# Redesigning a nanobody against a Helicobacter DUF3343 protein

The target was a DUF3343 domain-containing protein from Helicobacter: MIKGYVLVFTTSSAFESEAILKDLGITIKLVPTPREFSSDCGISVYFEASKEEFDIIPNALNSAKIEYEIKKI

The starting nanobody, numbered sequentially along its chain: QVQLQESGGGLVQAGGSLRLSCAGSGRTSSIIRIAWFRQAPGKEREFVSSIQFAGDPLVYRDSVKGRFTIARDNAANAVYLQMNSLKPEDTAVYYCAAKLPGKTGLYWGQGTQVTVSS

Nothing was measured in a lab, so every structure and every effect on binding here is a model's prediction.

## CDR3 and CDR2 at the target surface

Judged against the starting nanobody, T104->I in CDR3 was predicted to improve binding. The starting design could not be placed reliably on the target, whereas this one settled with I104 against target residues M1, E48, A49 and S50. Isoleucine is branched like threonine but has no hydroxyl, so it probably suited the nonpolar parts of that patch better. This design became the current lead.

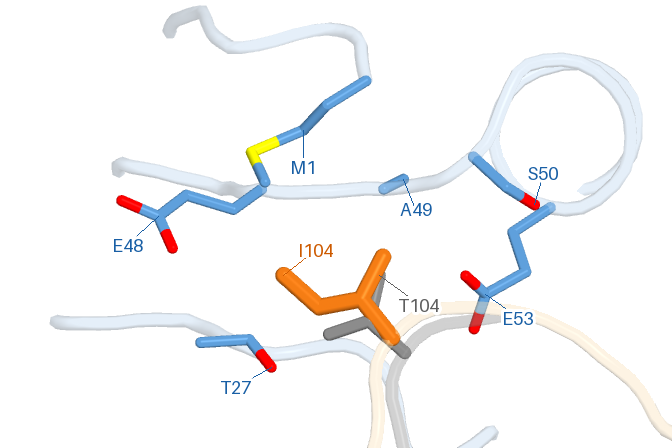
T104->I, with the old side chain in gray, the new one in orange, and target residues including M1, E48, A49 and S50 in blue. Throughout, dashed lines are the polar contacts of just the one model drawn; only those that persist from model to model count as bonds in the text.

Relative to the current lead, Q52->E + G105->H was predicted to bind far worse. In the lead, Q52 of CDR2 rested against target D23, and G105 of CDR3 made a backbone hydrogen bond to target E53. The variant had no dependable placement. Glutamate may have been repelled by D23, or histidine may have crowded the loop, but the two effects could not be separated.

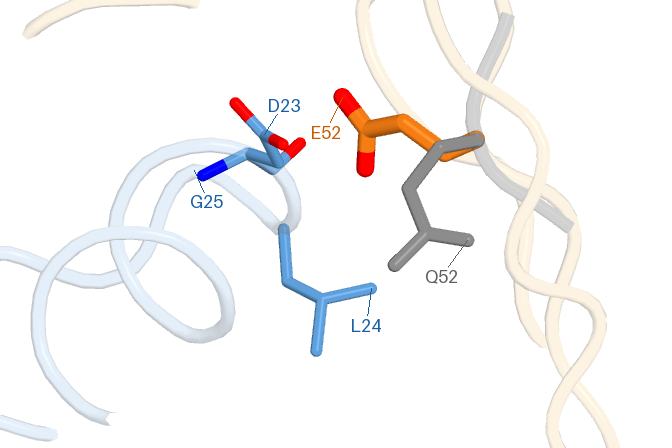
Q52->E, shown with target D23, L24 and G25.

With S50->R + I104->N, modelled engagement with the target faded sharply. The binder's S50 had made no consistent contact, while I104 had covered the patch around target M1 and A49. With both replaced, the model found no convincing binding position. A polar amide at 104 plausibly undid that packing, although the bulky arginine may also have contributed.

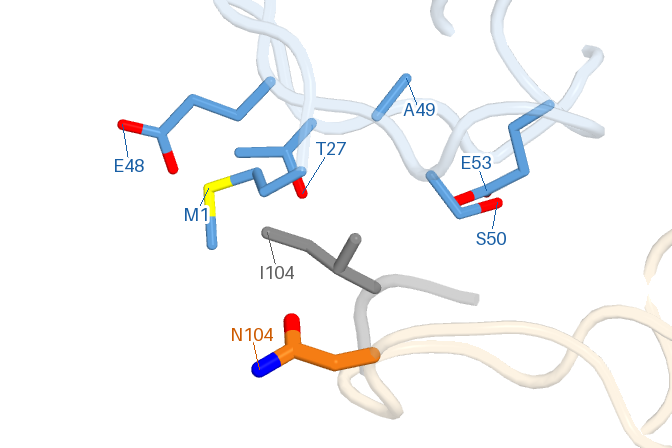
I104->N, laid onto the earlier design's pose, with target M1, E48, A49 and S50.

## Around target L24 and G25

R33->T + A54->S was evaluated next, and the prediction was strongly favorable. R33 in CDR1 had leaned on target L24 and hydrogen-bonded to its backbone. Threonine kept the bond, and the neighboring binder residue I32 took up packing against L24. Position 54 in CDR2 had no lasting contact before or after. Removing the long arginine may have let CDR1 sit more comfortably, but neither change was tested alone. Both were carried into the new lead.

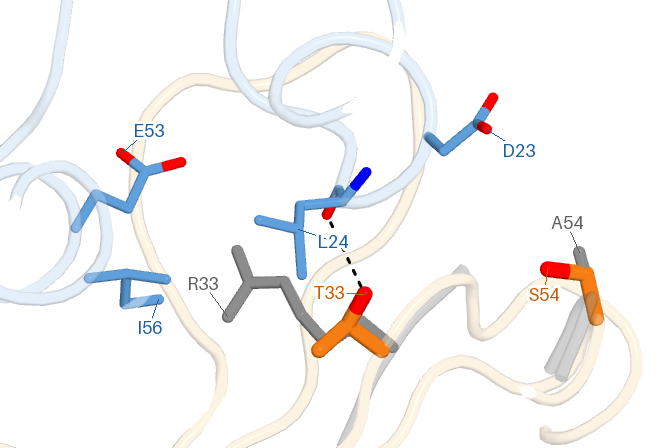
R33->T + A54->S, shown with target D23, L24, E53 and I56.

K99->F yielded a binder expected to grip the target far less firmly than the current lead. K99 in CDR3 had lain against target G25 and E53 and formed a salt bridge with the latter. Phenylalanine has no charge to offer a glutamate, which may be why the nanobody no longer found a well-defined position.

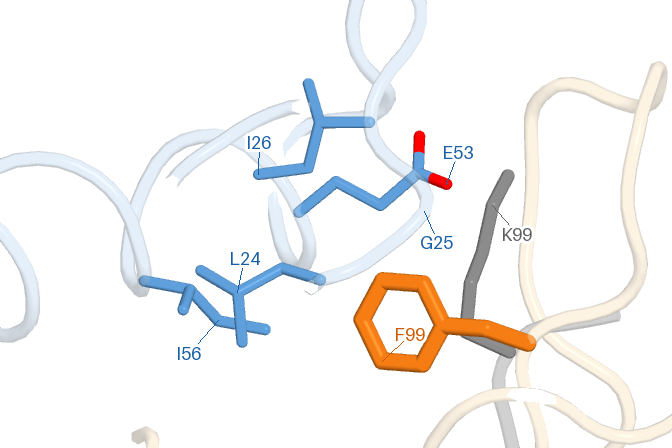
K99->F, shown with target L24, G25 and E53.

Judged against the current lead, T33->H made essentially no difference to predicted binding. Histidine preserved the hydrogen bond to the backbone of target L24 and added packing on that residue, while the binder's I104 lost touch with target M1. Position 33 apparently had room for a polar ring, but the lead kept its threonine.

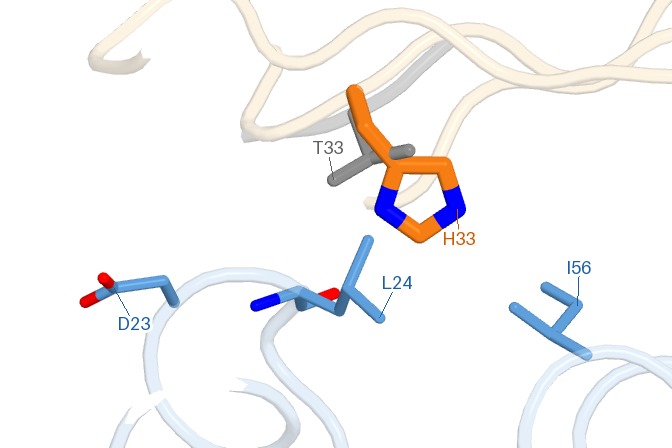
T33->H, shown with target D23, L24 and I56.

## The target helices facing CDR2 and CDR3

Relative to the current lead, Q52->V + P57->R was predicted to bind better. Valine sat against target D23 and L24, as glutamine had. The clearer difference was at binder position 57, where proline had made no stable contact and arginine now lay against target I20 and formed a salt bridge with D23. Arginine's long stem and charged tip suit a hydrophobic residue beside an acid, though valine may have shared in the gain. Both changes joined the lead.

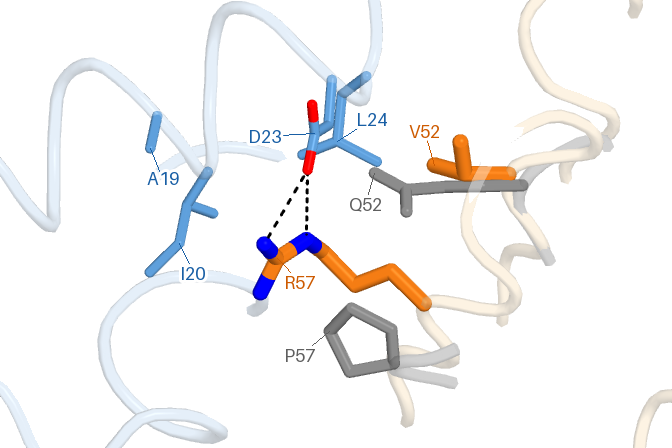
Q52->V + P57->R, shown with target A19, I20, D23 and L24.

The L58->F + L106->D variant's computed engagement fell steeply. The binder's L58 had only grazed target S63, and phenylalanine found no regular partner. In CDR3, L106 had packed against target E53, so aspartate put one negative charge beside another. The hydrogen bond from binder T33 to target L24 also disappeared. Repulsion seemed the likeliest cause, although L58->F could not be excluded.

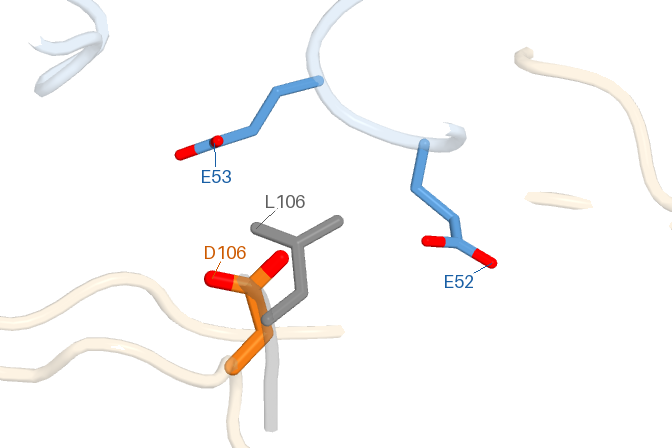
L106->D, shown with target E52 and E53.

When S50->Y + V52->Q was evaluated, the predicted effect on binding was unfavorable. The binder's S50 had just brushed target L24, whereas tyrosine pressed against L24, I56 and A60, and binder V59 gained contact with target S63. Meanwhile, the restored glutamine only skimmed target D23, giving up valine's packing on D23 and L24. The large ring may have nudged CDR2 away from that spot. Whatever the cause, new contacts did not guarantee a better design.

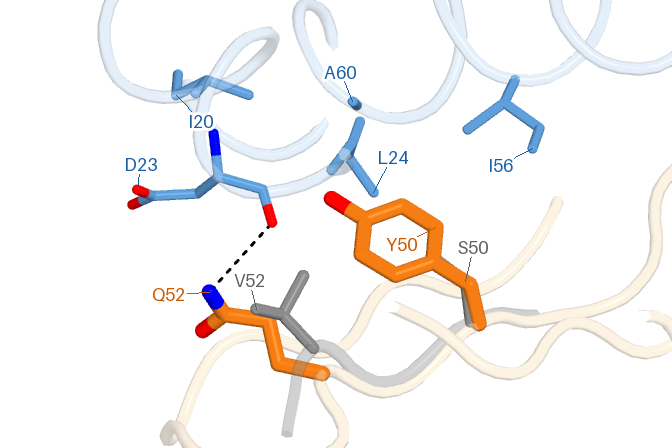
S50->Y + V52->Q, shown with target D23, L24, I56 and A60.

R57->F yielded a binder modelled to hold on about as firmly as the current lead. Phenylalanine kept the contact with target I20 but gave up the salt bridge to D23. This suggested that the charge was dispensable if the side chain covered I20 well enough. R57 stayed in the lead.

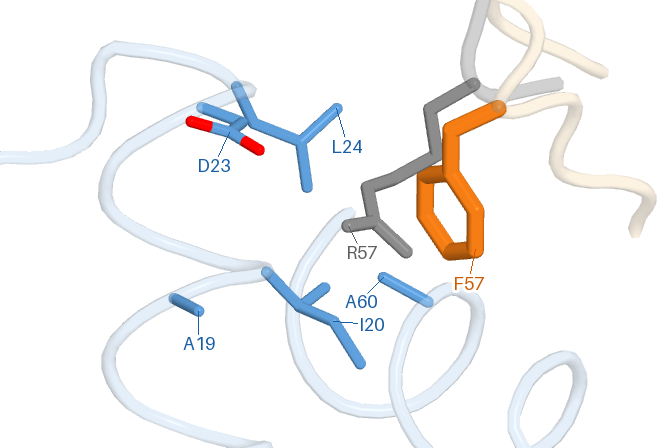
R57->F, shown with target A19, I20 and D23.

## The loops beside target D23, L24 and E53

Judged against the current lead, T33->M + G105->E diminished predicted binding. Methionine still touched target L24 but lacked threonine's hydrogen bond to its backbone. At binder position 105, the backbone bond to target E53 gave way to a glutamate close to the similarly charged target E52, and binder L106 slipped off E53. Either change could have accounted for the decline.

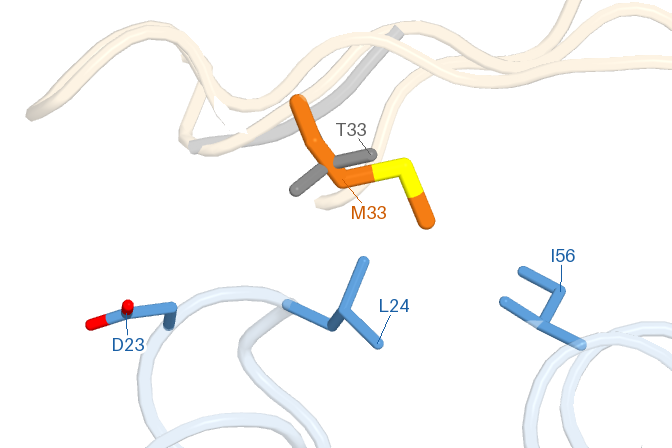
T33->M, shown with target D23, L24 and I56.

Relative to the current lead, R57->K + G105->K was expected to bind far worse. Despite keeping the positive charge, K57 lost the salt bridge to target D23 and scarcely reached I20. K105 lost glycine's bond to target E53 and made no persistent contact of its own, though binder L106 picked up target E52. Placing positive charges near acidic residues was evidently not enough, perhaps because reach and loop shape mattered too.

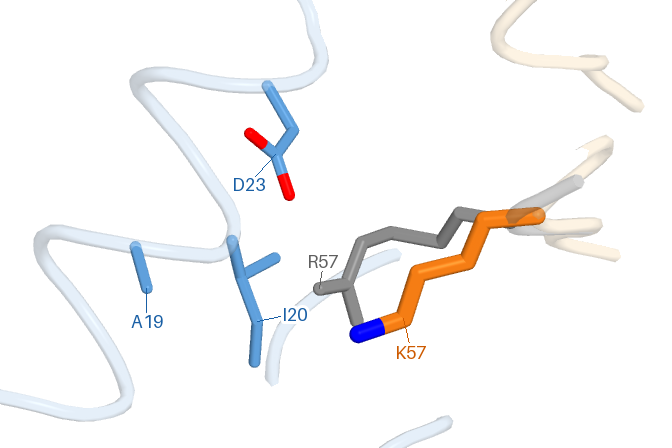
R57->K, shown with target A19, I20 and D23.

The L106->Q variant's predicted engagement remained about steady, and the lead kept leucine. Glutamine rested on target E53 just as leucine had, so a neutral polar side chain was acceptable here. The bond from binder T33 to the target L24 backbone was lost without evident cost. That made charge repulsion a more persuasive explanation for the earlier design containing L106->D, which had lost the same bond.

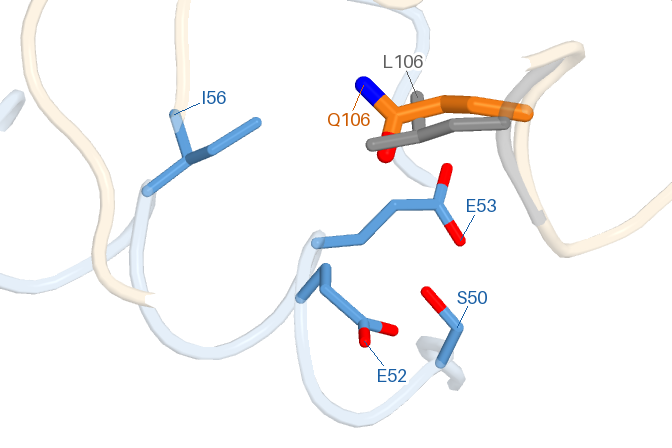
L106->Q, shown with target S50, E52, E53 and I56.

## CDR3 and CDR1, from target M1 to G25

I104->E was evaluated alone, and the computed verdict was strongly unfavorable. Where isoleucine had spanned target M1, E48, A49 and S50, glutamate held on to M1 only. A carboxylate is costly to shield from water and probably unwelcome near E48. Together with the threonine and asparagine designs, this pointed to a preference for a hydrophobic side chain at 104.

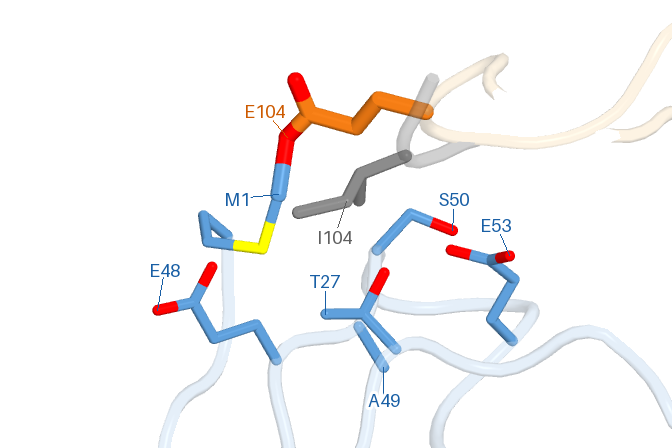
I104->E, shown with target M1, E48, A49 and S50.

G105->R gave a binder predicted to grip less firmly than the current lead. The backbone hydrogen bond to target E53 vanished, and arginine formed nothing durable in its place. Because this change came alone, it showed that position 105 mattered in its own right. Glycine may allow a backbone shape or close approach that larger residues hinder, which would also fit the designs carrying histidine, glutamate and lysine there.

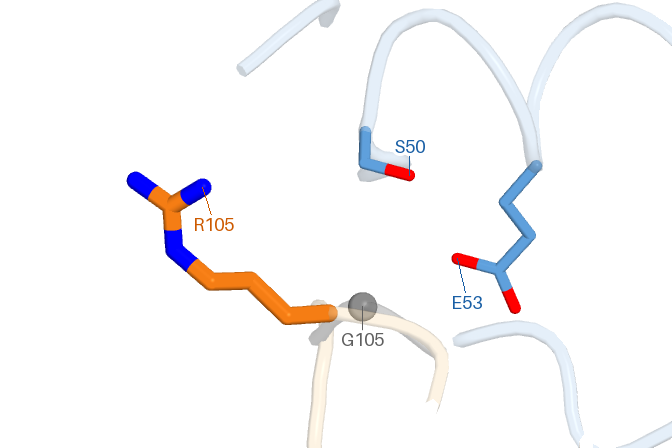
G105->R, shown with target S50 and E53.

Judged against the current lead, I32->V + F53->L left modelled binding about the same. The binder's I32 had packed against target G25, and the shorter valine made only glancing contact with D23, L24 and G25. Binder position 53 had no steady partner either way, while L106 gained contact with target E52. These conservative changes were tolerated but not carried forward.

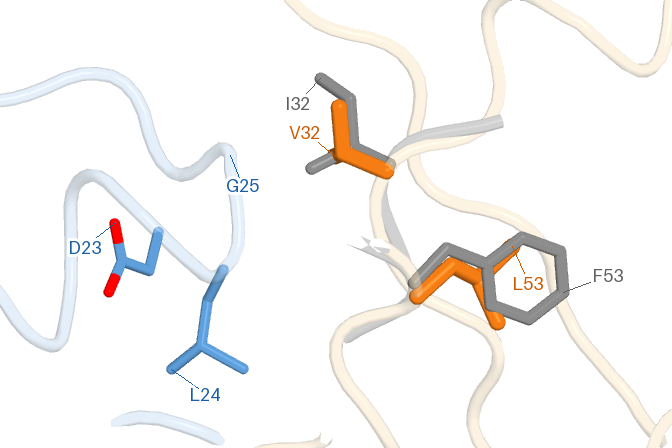
I32->V + F53->L, shown with target D23, L24 and G25.

Relative to the current lead, K99->Y was predicted to bind far worse. Lysine had supplied packing on target G25 and E53 along with the salt bridge, and without it the nanobody again could not be positioned with confidence. Tyrosine's hydroxyl was apparently no substitute. Since both replacements tried here were aromatic, lost charge and added bulk remained competing explanations.

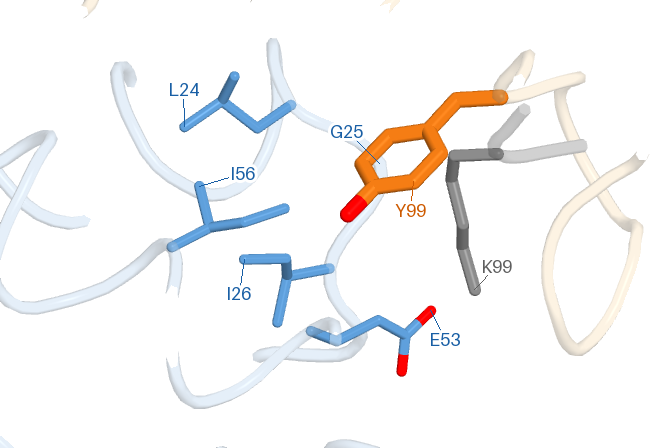
K99->Y, shown with target L24, G25 and E53.

## The whole interface

The best design combined R33->T + Q52->V + A54->S + P57->R + T104->I. It was predicted to bind far better than the starting nanobody, with a confidently modelled interface.

Its sequence: QVQLQESGGGLVQAGGSLRLSCAGSGRTSSIITIAWFRQAPGKEREFVSSIVFSGDRLVYRDSVKGRFTIARDNAANAVYLQMNSLKPEDTAVYYCAAKLPGKIGLYWGQGTQVTVSS

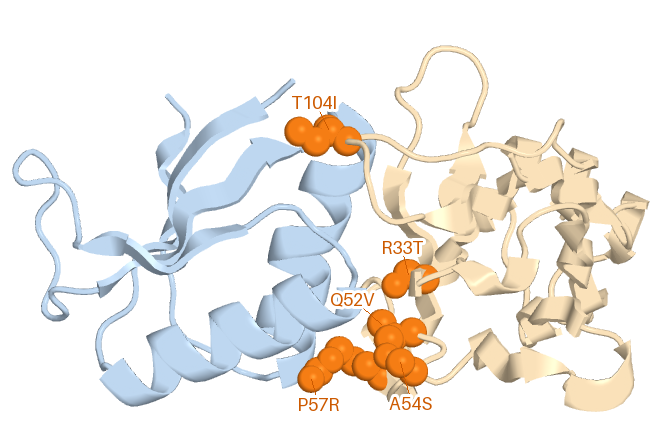
The final complex, with the target in pale blue, the binder in pale orange, and side chains that differ from the start as orange spheres.

The predictions favored a CDR3 with hydrophobic isoleucine at 104 against target M1 and E48 to S50, and a close fit around target E53: lysine at 99 for the salt bridge, glycine at 105 for the backbone bond, and uncharged leucine or glutamine at 106. Along target I20 to G25, they favored threonine or histidine at binder position 33, an aliphatic residue at 32, valine at 52, and arginine or phenylalanine at 57 to cover I20.

Several untested binder residues completed the modelled interface. F37 and W108 met target E52, F47 lay against target D55, I56 and N59, V59 touched target N59 and A60, and E44 formed a salt bridge with target K51.

The predictions argued against aromatic rings at binder position 99, replacing G105, and acidic side chains at 104 to 106, which face an already acidic surface. Bulky residues at binder position 50, glutamate at 52, methionine at 33 and lysine at 57 also appeared in poorer designs, though only alongside other changes.